Designing a minibinder against a Glossina phosphotyrosine phosphatase

The target is low molecular weight phosphotyrosine protein phosphatase from Glossina: MAKKILMVCLGNTCRSPIAEAVMLEILKKAGLSENWHVDSAAIADWNVNCPPEPRALRTMAKHGLSYSNQGRQIQEVDFQEFDYIFGMDKSNVNHLERLAPKNCKAKILLLGDFGLPKNERIIIDPYFDHDDAGFEKAYQQSVIACEAFLKNVLFKK

The starting design is a 79-residue minibinder: PPEIRTPSGRRATRREYRAEADRLRAQARGIKDRAQAVLDESEARGFSPEHLRALRRHRDEFRRVRDELLAVEAGYAAL

Folding the sequences together gives this model.
Amino acid sequence: MAKKILMVCLGNTCRSPIAEAVMLEILKKAGLSENWHVDSAAIADWNVNCPPEPRALRTMAKHGLSYSNQGRQIQEVDFQEFDYIFGMDKSNVNHLERLAPKNCKAKILLLGDFGLPKNERIIIDPYFDHDDAGFEKAYQQSVIACEAFLKNVLFKK
Amino acid sequence: PPEIRTPSGRRATRREYRAEADRLRAQARGIKDRAQAVLDESEARGFSPEHLRALRRHRDEFRRVRDELLAVEAGYAAL
């Protein structure tokens, strides 16, 4: 049975699209594309049906990642359909835990808890930055965290 | 892409486009901070219709500022 991962941030235009694209690429390189599904969503409904922020698109393109998904708001059904739901920061995780129904299937996790040093476990919202540096950092954090998560799941004893 | 012009009608410089983008980013940050406060309060006390109405107001404000910022950035890229 396929495993399903949902990447979540406040707006679904900056951090979660990058994390989605990174996880898809890691799964592809591991030969697991047929066994895993990755999507992203927002806490807020601000950017429904919008493409990612241009700096997020530039960052993904710089690293050879294709991306065509659009923003959507998380729905209650996602907690039944997904095996893993990742927040990018503590506010995302706290809100996800509040939204989760009693019979939630998904494990709600902080993405940065995997593989990142304690002081870098929060993937900070880069939307308000003046340049691309925060988007590049979100990419680098996502690579480390997604690789560590996948290794944990595949090789957990 | 839309052009920014000064009060005199002159085309805005690259520096003036950046200043307008910075102003819009500051507005967007204020909106996000207020929306985050509503989300944090709802986490502490449970969601309410008042929280939903506030989030809708902040959504509409954010969408206007986001769209204006995208237009300013497109104009800058066209310089």
């Amino acid at each position: 049975m396929a495993k399903k991962i949902l990447m979540v941030c406040l707006g679904n235009t900056c951090r979660s699209p990058i994390a989605e694209a990174v996880m898809l690429e890691i799964l592809k390189k591991a030969g697991l594309s047929e066994n895993w599904h990755v999507d992203s969503a927002a806490i807020a409904d601000w950017n429904v049906n919008c493409p990612p922020e241009p700096r997020a698109l530039r960052t993904m393109a710089k690293h050879g990642l294709s991306y065509s998904n659009q923003g959507r708001q998380i729905q209650e059904v996602d907690f039944q359909e997904f095996d893993y739901i990742f927040g990018m920061d503590k506010s995302n995780v706290n809100h996800l835990e509040r939204l989760a129904p009693k019979n939630c299937k998904a494990k709600i996790l902080l993405l940065g808890d995997f593989g990142l040093p304690k002081n870098e476990r929060i993937i900070i919202d880069p939307y308000f930055d003046h340049d691309d540096a925060g988007f590049e950092k979100a990419y680098q954090q996502s690579v480390i965290a997604c690789e560590a998560f996948l290794k944990n799941v595949l090789f957990k004893k | 892409p839309p052009e920014i012009r000064t009060p005199s009608g002159r085309r805005a410089t690259r520096r003036e486009y950046r200043a307008e983008a910075d102003r819009l980013r500051a507005q967007a940050r204020g909106i996000k901070d207020r929306a985050q406060a509503v989300l944090d309060e709802s986490e502490a006390r449970g969601f309410s219709p008042e929280h939903l109405r506030a989030l809708r107001r902040h959504r509409d404000e954010f969408r206007r500022v986001r769209d204006e910022l995208l237009a300013v950035e497109a104009g800058y890229a066209a310089l």

The site is built largely from target loops, which present Leu10, Trp46, Tyr127 and Phe128 among the polar Asp45, Asn47, Asp129 and His130. Target helices add Pro54, Ser91, His95 and Arg98. The binder meets this surface with its first two helices and the loop between them.

All structures and outcomes here are computed predictions, judged at the interface, and none is measured. Each candidate is made from the template, meaning the best design so far, and compared with it.

1. How does glutamate in place of Ser42 stack up against the starting design? Behind it, in predicted binding. The backbone of Ser42, in the first helix, hydrogen-bonds to target Arg98. A nearby acid might seem to suit arginine, but the candidate has no reliable placement on the target, so the cause is unclear.

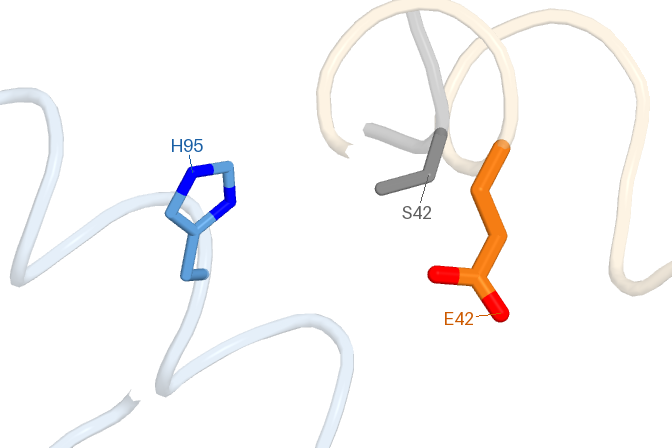
Glutamate in place of Ser42 near target His95, with the old side chain gray, the new one orange and the target blue. Only one of the repeated predictions is pictured each time, with dashes for its possible hydrogen bonds; the text goes by what most predictions agree on, which may be fewer bonds.

2. Does threonine in place of Glu43 improve the fit? Yes, predicted binding improves greatly, and this becomes the template. In the first helix, Glu43 lies against target Asn94, His95 and Arg98, hydrogen-bonding to the last two. Threonine touches Arg98 and bonds to His95, which also gains hydrogen bonds from binder Gln36 and Asp40. The shorter side chain may let its neighbours settle around the histidine.

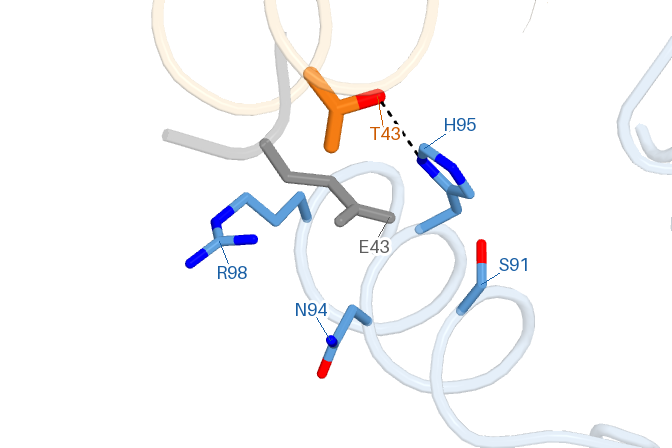
Threonine in place of Glu43, with target Ser91, Asn94, His95 and Arg98.

3. With leucine in place of Ala28 and proline in place of Ala44, is binding tightened or loosened? Greatly loosened, the prediction says. Leu28, in the first helix, adds target Tyr127 to alanine's contact with Phe128, while loop position 44 still only grazes target Arg98. Binder Arg25 loses its hydrogen bond to the target's Asp129 backbone. Either leucine's bulk or proline's rigidity could be responsible.

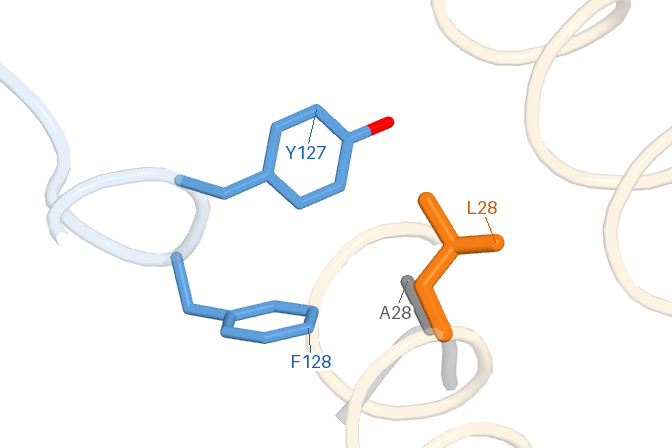
Leucine in place of Ala28, with target Tyr127 and Phe128.

4. What is the verdict on arginine in place of Gln36? Unfavourable, with much weaker predicted binding. From the first helix, Gln36 hydrogen-bonds to target Ser91 and His95. The candidate yields no dependable complex, perhaps because a long, positive side chain fits poorly between those partners.

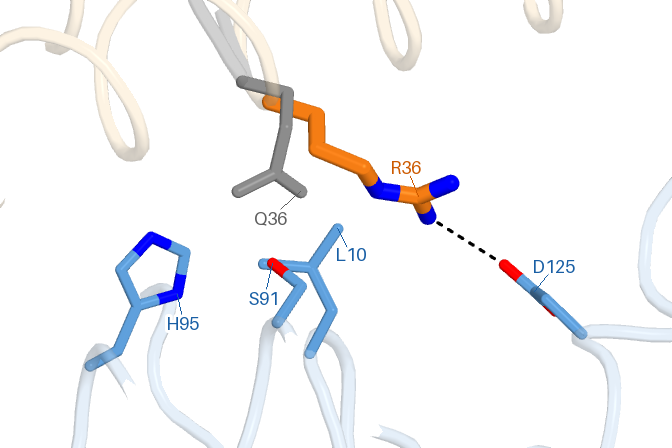
Arginine in place of Gln36, with target Leu10, Ser91, His95 and Asp125.

5. How does threonine in place of Phe62 compare with the template? Far behind it in computed binding. Phe62, in the second helix, rests against target Trp46 and Tyr127. Threonine is probably too small to replace a ring among these aromatics, and the binder's position becomes uncertain.

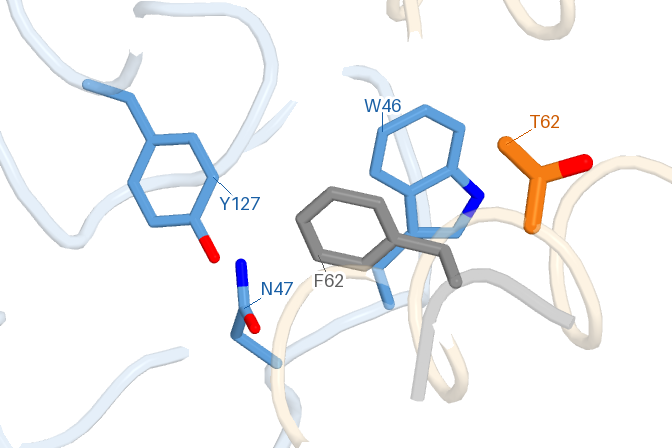
Threonine in place of Phe62, overlaid on the earlier pose, with target Trp46, Asn47 and Tyr127.

6. Does leucine in place of Arg66 make the surfaces more complementary? No, modelled binding worsens. Arg66, in the second helix, hydrogen-bonds to the target's Trp46 backbone and to Asn47. Leucine's side chain can make neither bond, which may explain why the binder sits differently, with Leu66 against target Leu10.

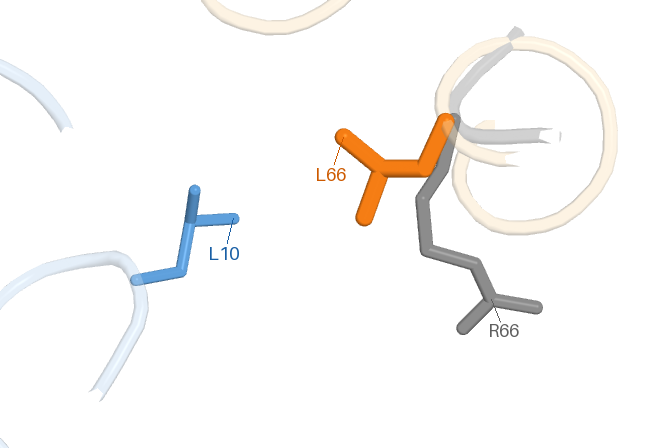
Leucine in place of Arg66 near target Leu10, with the old binder overlaid on the new pose.

7. Does arginine in place of Lys32 tighten or loosen binding? It is predicted to loosen it sharply. Lys32 stretches from the first helix across target Leu10, Trp46 and Phe128. Arginine keeps the charge, yet no trustworthy arrangement emerges, suggesting that its broad tip suits this spot less well than slender lysine.

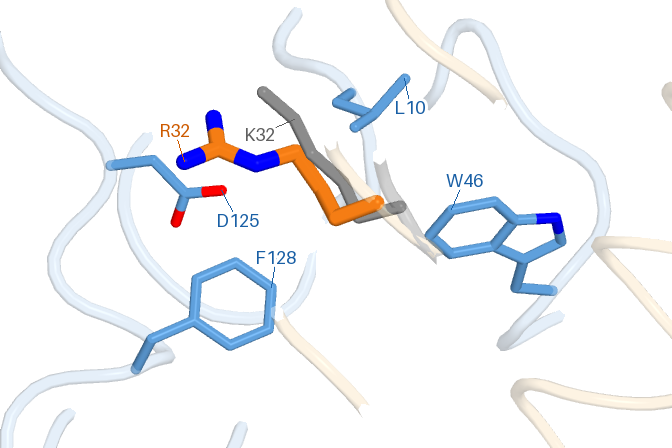
Arginine in place of Lys32, with target Leu10, Trp46, Asp125 and Phe128.

8. What is the verdict on arginine in place of Lys32 together with glutamine in place of Arg59? Neutral: predicted binding is about the same, and the template stays. The binder repositions, and Arg32 keeps only target Phe128 of lysine's partners. In the second helix, Arg59 had touched target Trp46 and formed a salt bridge with Asp45. Gln59 instead meets target Trp46, Tyr127 and Phe128, its backbone bonding to Tyr127. Glutamine seems to offset the cost of Arg32, possibly by permitting this other arrangement.

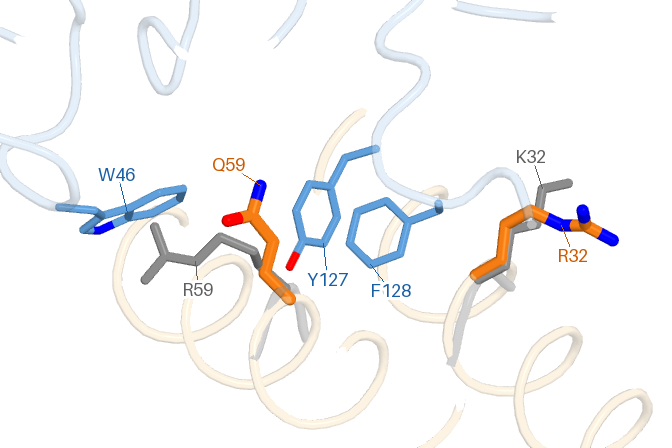
Glutamine in place of Arg59 and arginine in place of Lys32 near target Trp46, Tyr127 and Phe128, with the old binder overlaid on the new pose.

9. Where does leucine in place of Asp40 stand against the template? Roughly level in predicted binding, and it is not kept. This first-helix position trades a hydrogen bond to target His95 for packing against it. Binder Gln36 also loses its His95 bond but touches target Leu10, and binder Lys32 gains a salt bridge to target Asp125. The gains and losses appear to cancel.

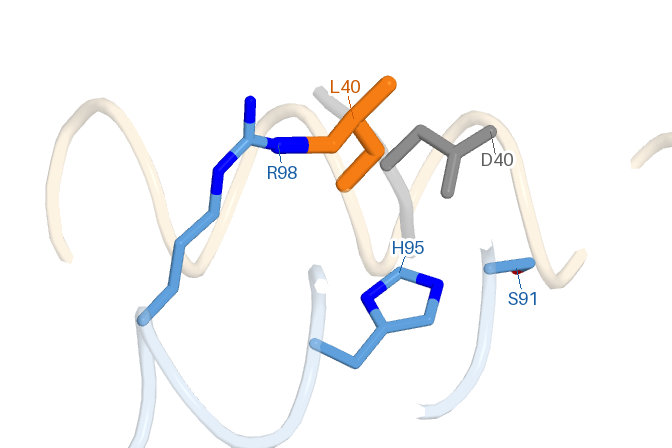
Leucine in place of Asp40, with target Ser91, His95 and Arg98.

10. Does tryptophan in place of Arg29 improve the interface? No, computed binding is far worse. Arg29, in the first helix, lies against target Phe128. Pairing two aromatics sounds attractive, but the candidate cannot be placed with confidence. A rigid double ring may not fit where a flexible chain does.

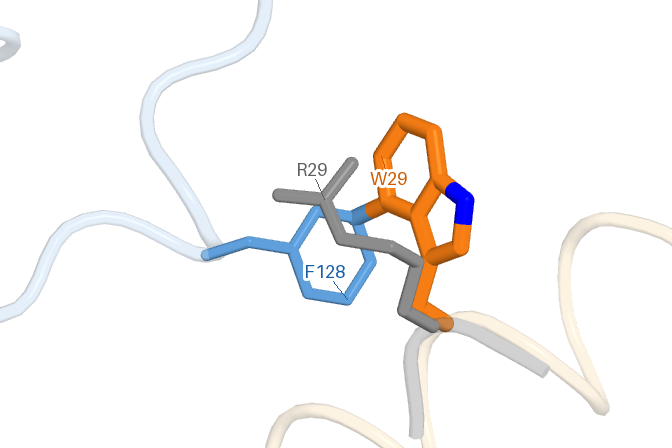
Tryptophan in place of Arg29, with target Phe128.

11. With isoleucine in place of Lys32, is binding tighter or looser? Much looser, by the look of the prediction, which settles on no clear complex. Although lysine's target partners Leu10, Trp46 and Phe128 are hydrophobic, the shorter, branched isoleucine may lack the reach to span them.

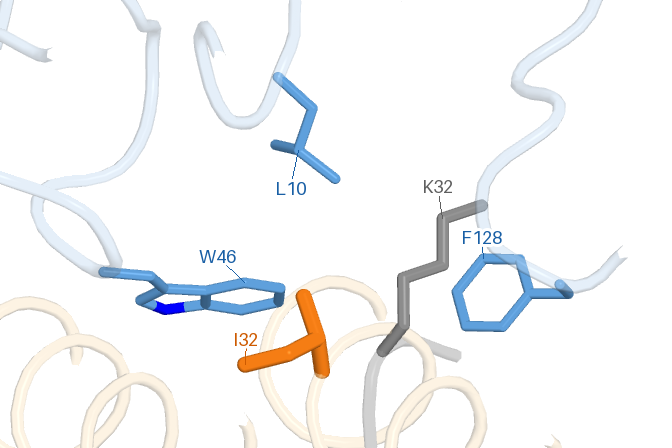
Isoleucine in place of Lys32, overlaid on the earlier pose, with target Leu10, Trp46 and Phe128.

12. How is tyrosine in place of Phe62 judged? Unfavourably, with far weaker binding expected. It adds only a hydroxyl to the ring that meets target Trp46 and Tyr127, yet the binder's placement becomes unreliable. A polar group at the ring's very tip may find neither room nor a partner.

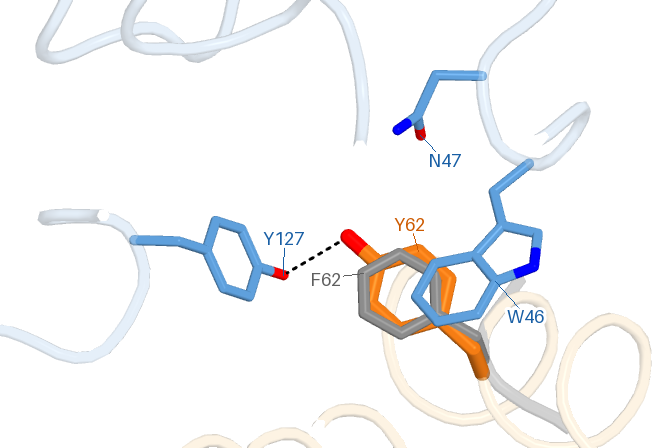
Tyrosine in place of Phe62, with target Trp46, Asn47 and Tyr127.

13. How does glutamine in place of binder Ala44 measure up? It trails the template in predicted binding. Both side chains merely brush target Arg98 from the loop, but binder Asp40 loses its hydrogen bond to target His95, so the cost may be indirect.

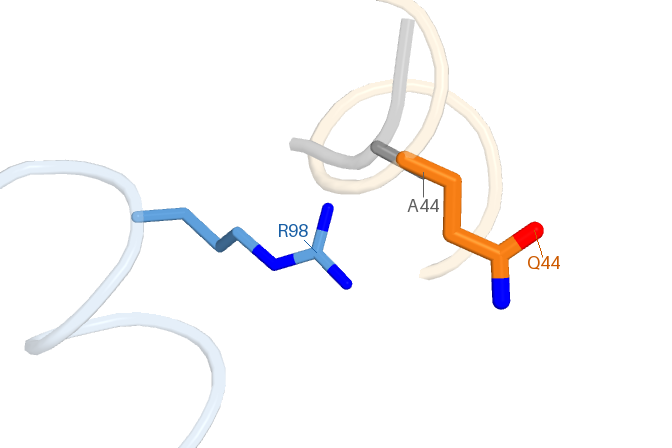
Glutamine in place of Ala44, with target Arg98.

14. Do glycine in place of Arg66 and valine in place of Leu69 improve complementarity? No, modelled binding worsens greatly, and no convincing complex results. Glycine removes the side chain that bonds to target Trp46 and Asn47, whereas Leu69 scarcely reaches target Tyr127. Both substitutions could also destabilize the second helix, and their effects cannot be separated.

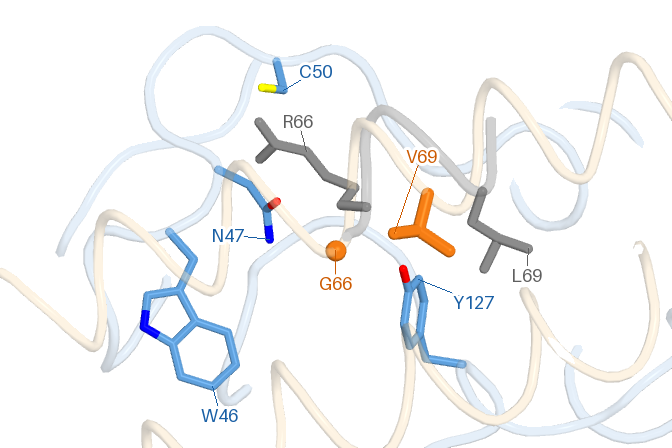
Glycine in place of Arg66 and valine in place of Leu69, overlaid on the earlier pose, with target Trp46, Asn47, Cys50 and Tyr127.

15. With tryptophan in place of Phe62, is binding tightened or loosened? Tightened, as predicted, and this becomes the template. Tryptophan keeps the contacts with target Trp46 and Tyr127, reaches Phe128 and hydrogen-bonds to Asn47. A wider aromatic face, with a donor on its side rather than at the tip as in tyrosine, seems to outweigh binder Gln36 losing its bond to target His95.

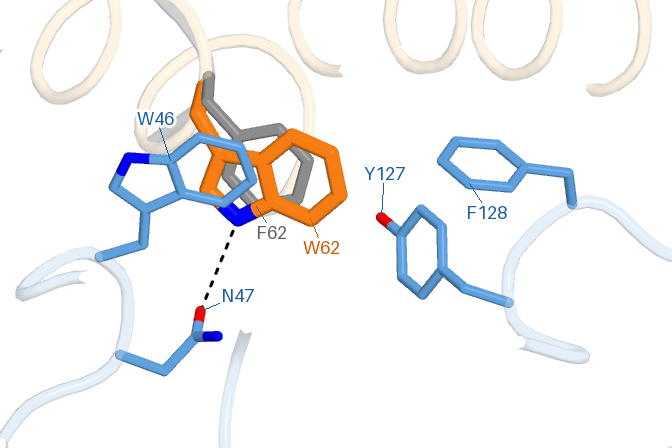
Tryptophan in place of Phe62, with target Trp46, Asn47, Tyr127 and Phe128.

16. What is the verdict on leucine in place of Phe47? Unfavourable, with weaker computed binding. Phe47, in the binder's loop, only skims target Leu99. Leucine touches target His95 and bonds through its backbone to Arg98, but the binder shifts, which may cost more than these contacts return.

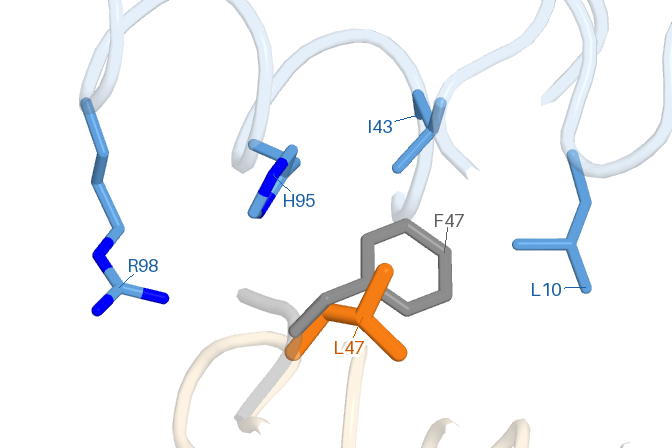
Leucine in place of Phe47 near target Leu10, Ile43, His95 and Arg98, with the old binder overlaid on the new pose.

17. How does glutamate in place of Gln36, with methionine in place of Leu39, stack up? Ahead in predicted binding, so both first-helix substitutions enter the template. Glu36 keeps the hydrogen bond to target Ser91 and adds contact with Leu10. Met39 stays against target His95 and exchanges Ile43 for Leu10. Binder Arg25 gains contact with target Phe128, while binder Thr43 leaves target His95. Better coverage of Leu10 may explain the gain, but neither substitution can be credited alone.

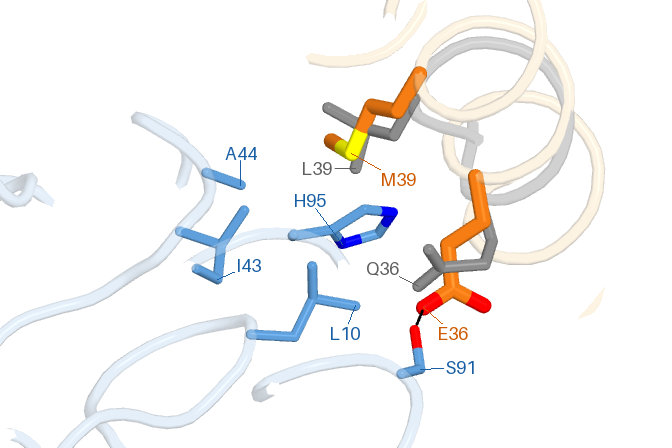
Methionine in place of Leu39 and glutamate in place of Gln36, with target Leu10, Ile43, Ser91 and His95.

18. Do isoleucine in place of Arg29 and tyrosine in place of Arg66 improve the fit? No, expected binding falls steeply, and the binder has no assured position. The pair removes one arginine that lies on target Phe128 and another that bonds to target Trp46 and Asn47. Either loss, or both, could matter.

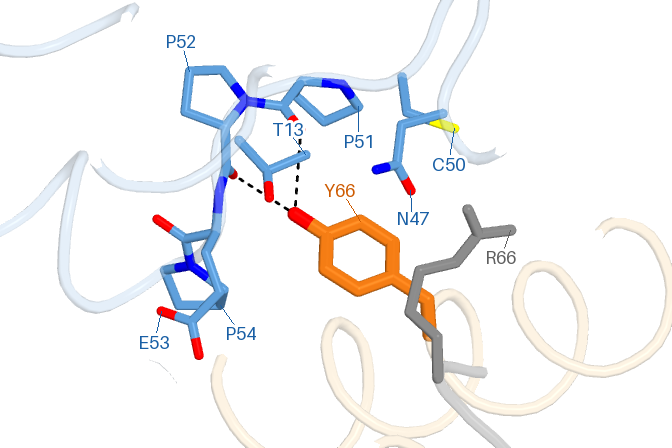
Tyrosine in place of Arg66, with target residues including Asn47, Cys50 and Pro54.

19. Does valine in place of Lys32 tighten or loosen binding? It loosens predicted binding greatly, leaving the complex ill defined. Valine is shorter still than isoleucine and probably cannot bridge target Leu10, Trp46 and Phe128 as lysine does.

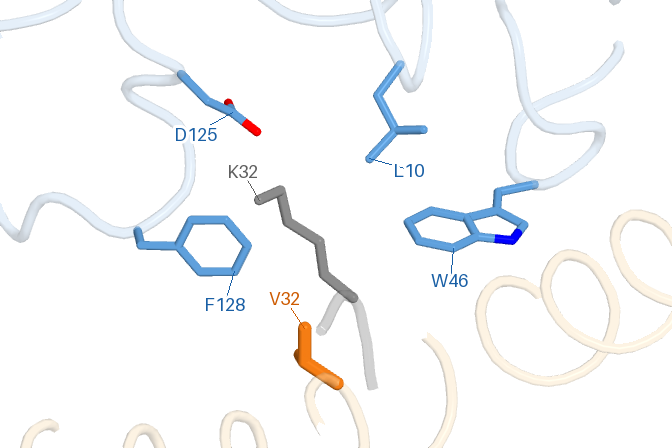
Valine in place of Lys32, overlaid on the earlier pose, with target Leu10, Trp46, Asp125 and Phe128.

The best design is candidate 17, which carries Glu36, Met39, Thr43 and Trp62. Its interface is modelled with confidence, and its predicted binding is far better than that of the start.

Its sequence is: PPEIRTPSGRRATRREYRAEADRLRAQARGIKDRAEAVMDESTARGFSPEHLRALRRHRDEWRRVRDELLAVEAGYAAL

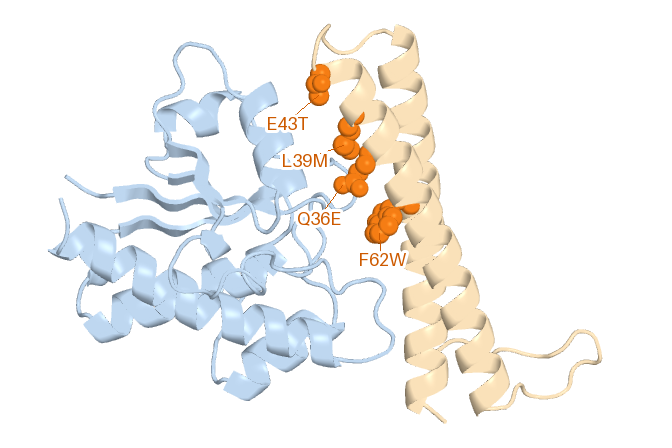
The whole final complex, with the target pale blue, the binder pale orange and the side chains that differ from the start as orange spheres.

The predictions favor a binder that covers the target's Leu10, Trp46, Tyr127 and Phe128 with side chains of particular shapes: a broad tryptophan at 62 that also bonds to target Asn47, a long, unbranched lysine at 32, and a flexible arginine at 29. Beside these, they favor arginine at 66 for hydrogen bonds to the target's Trp46 and Asn47, and the best design retains the salt bridge from Arg59 to target Asp45. Toward the target's Ser91, His95 and Arg98, they favor a small polar threonine at 43, and glutamate at 36 paired with methionine at 39. Position 40 accepts either aspartate or leucine.

The predictions argue against threonine or tyrosine at 62, isoleucine or valine at 32, arginine at 32 on its own, arginine at 36, tryptophan at 29 and the loss of arginine at 66. The substitutions tried at 42, 44 and 47, in and beside the binder's loop, also fare worse, so a residue with little direct contact is not necessarily free to change.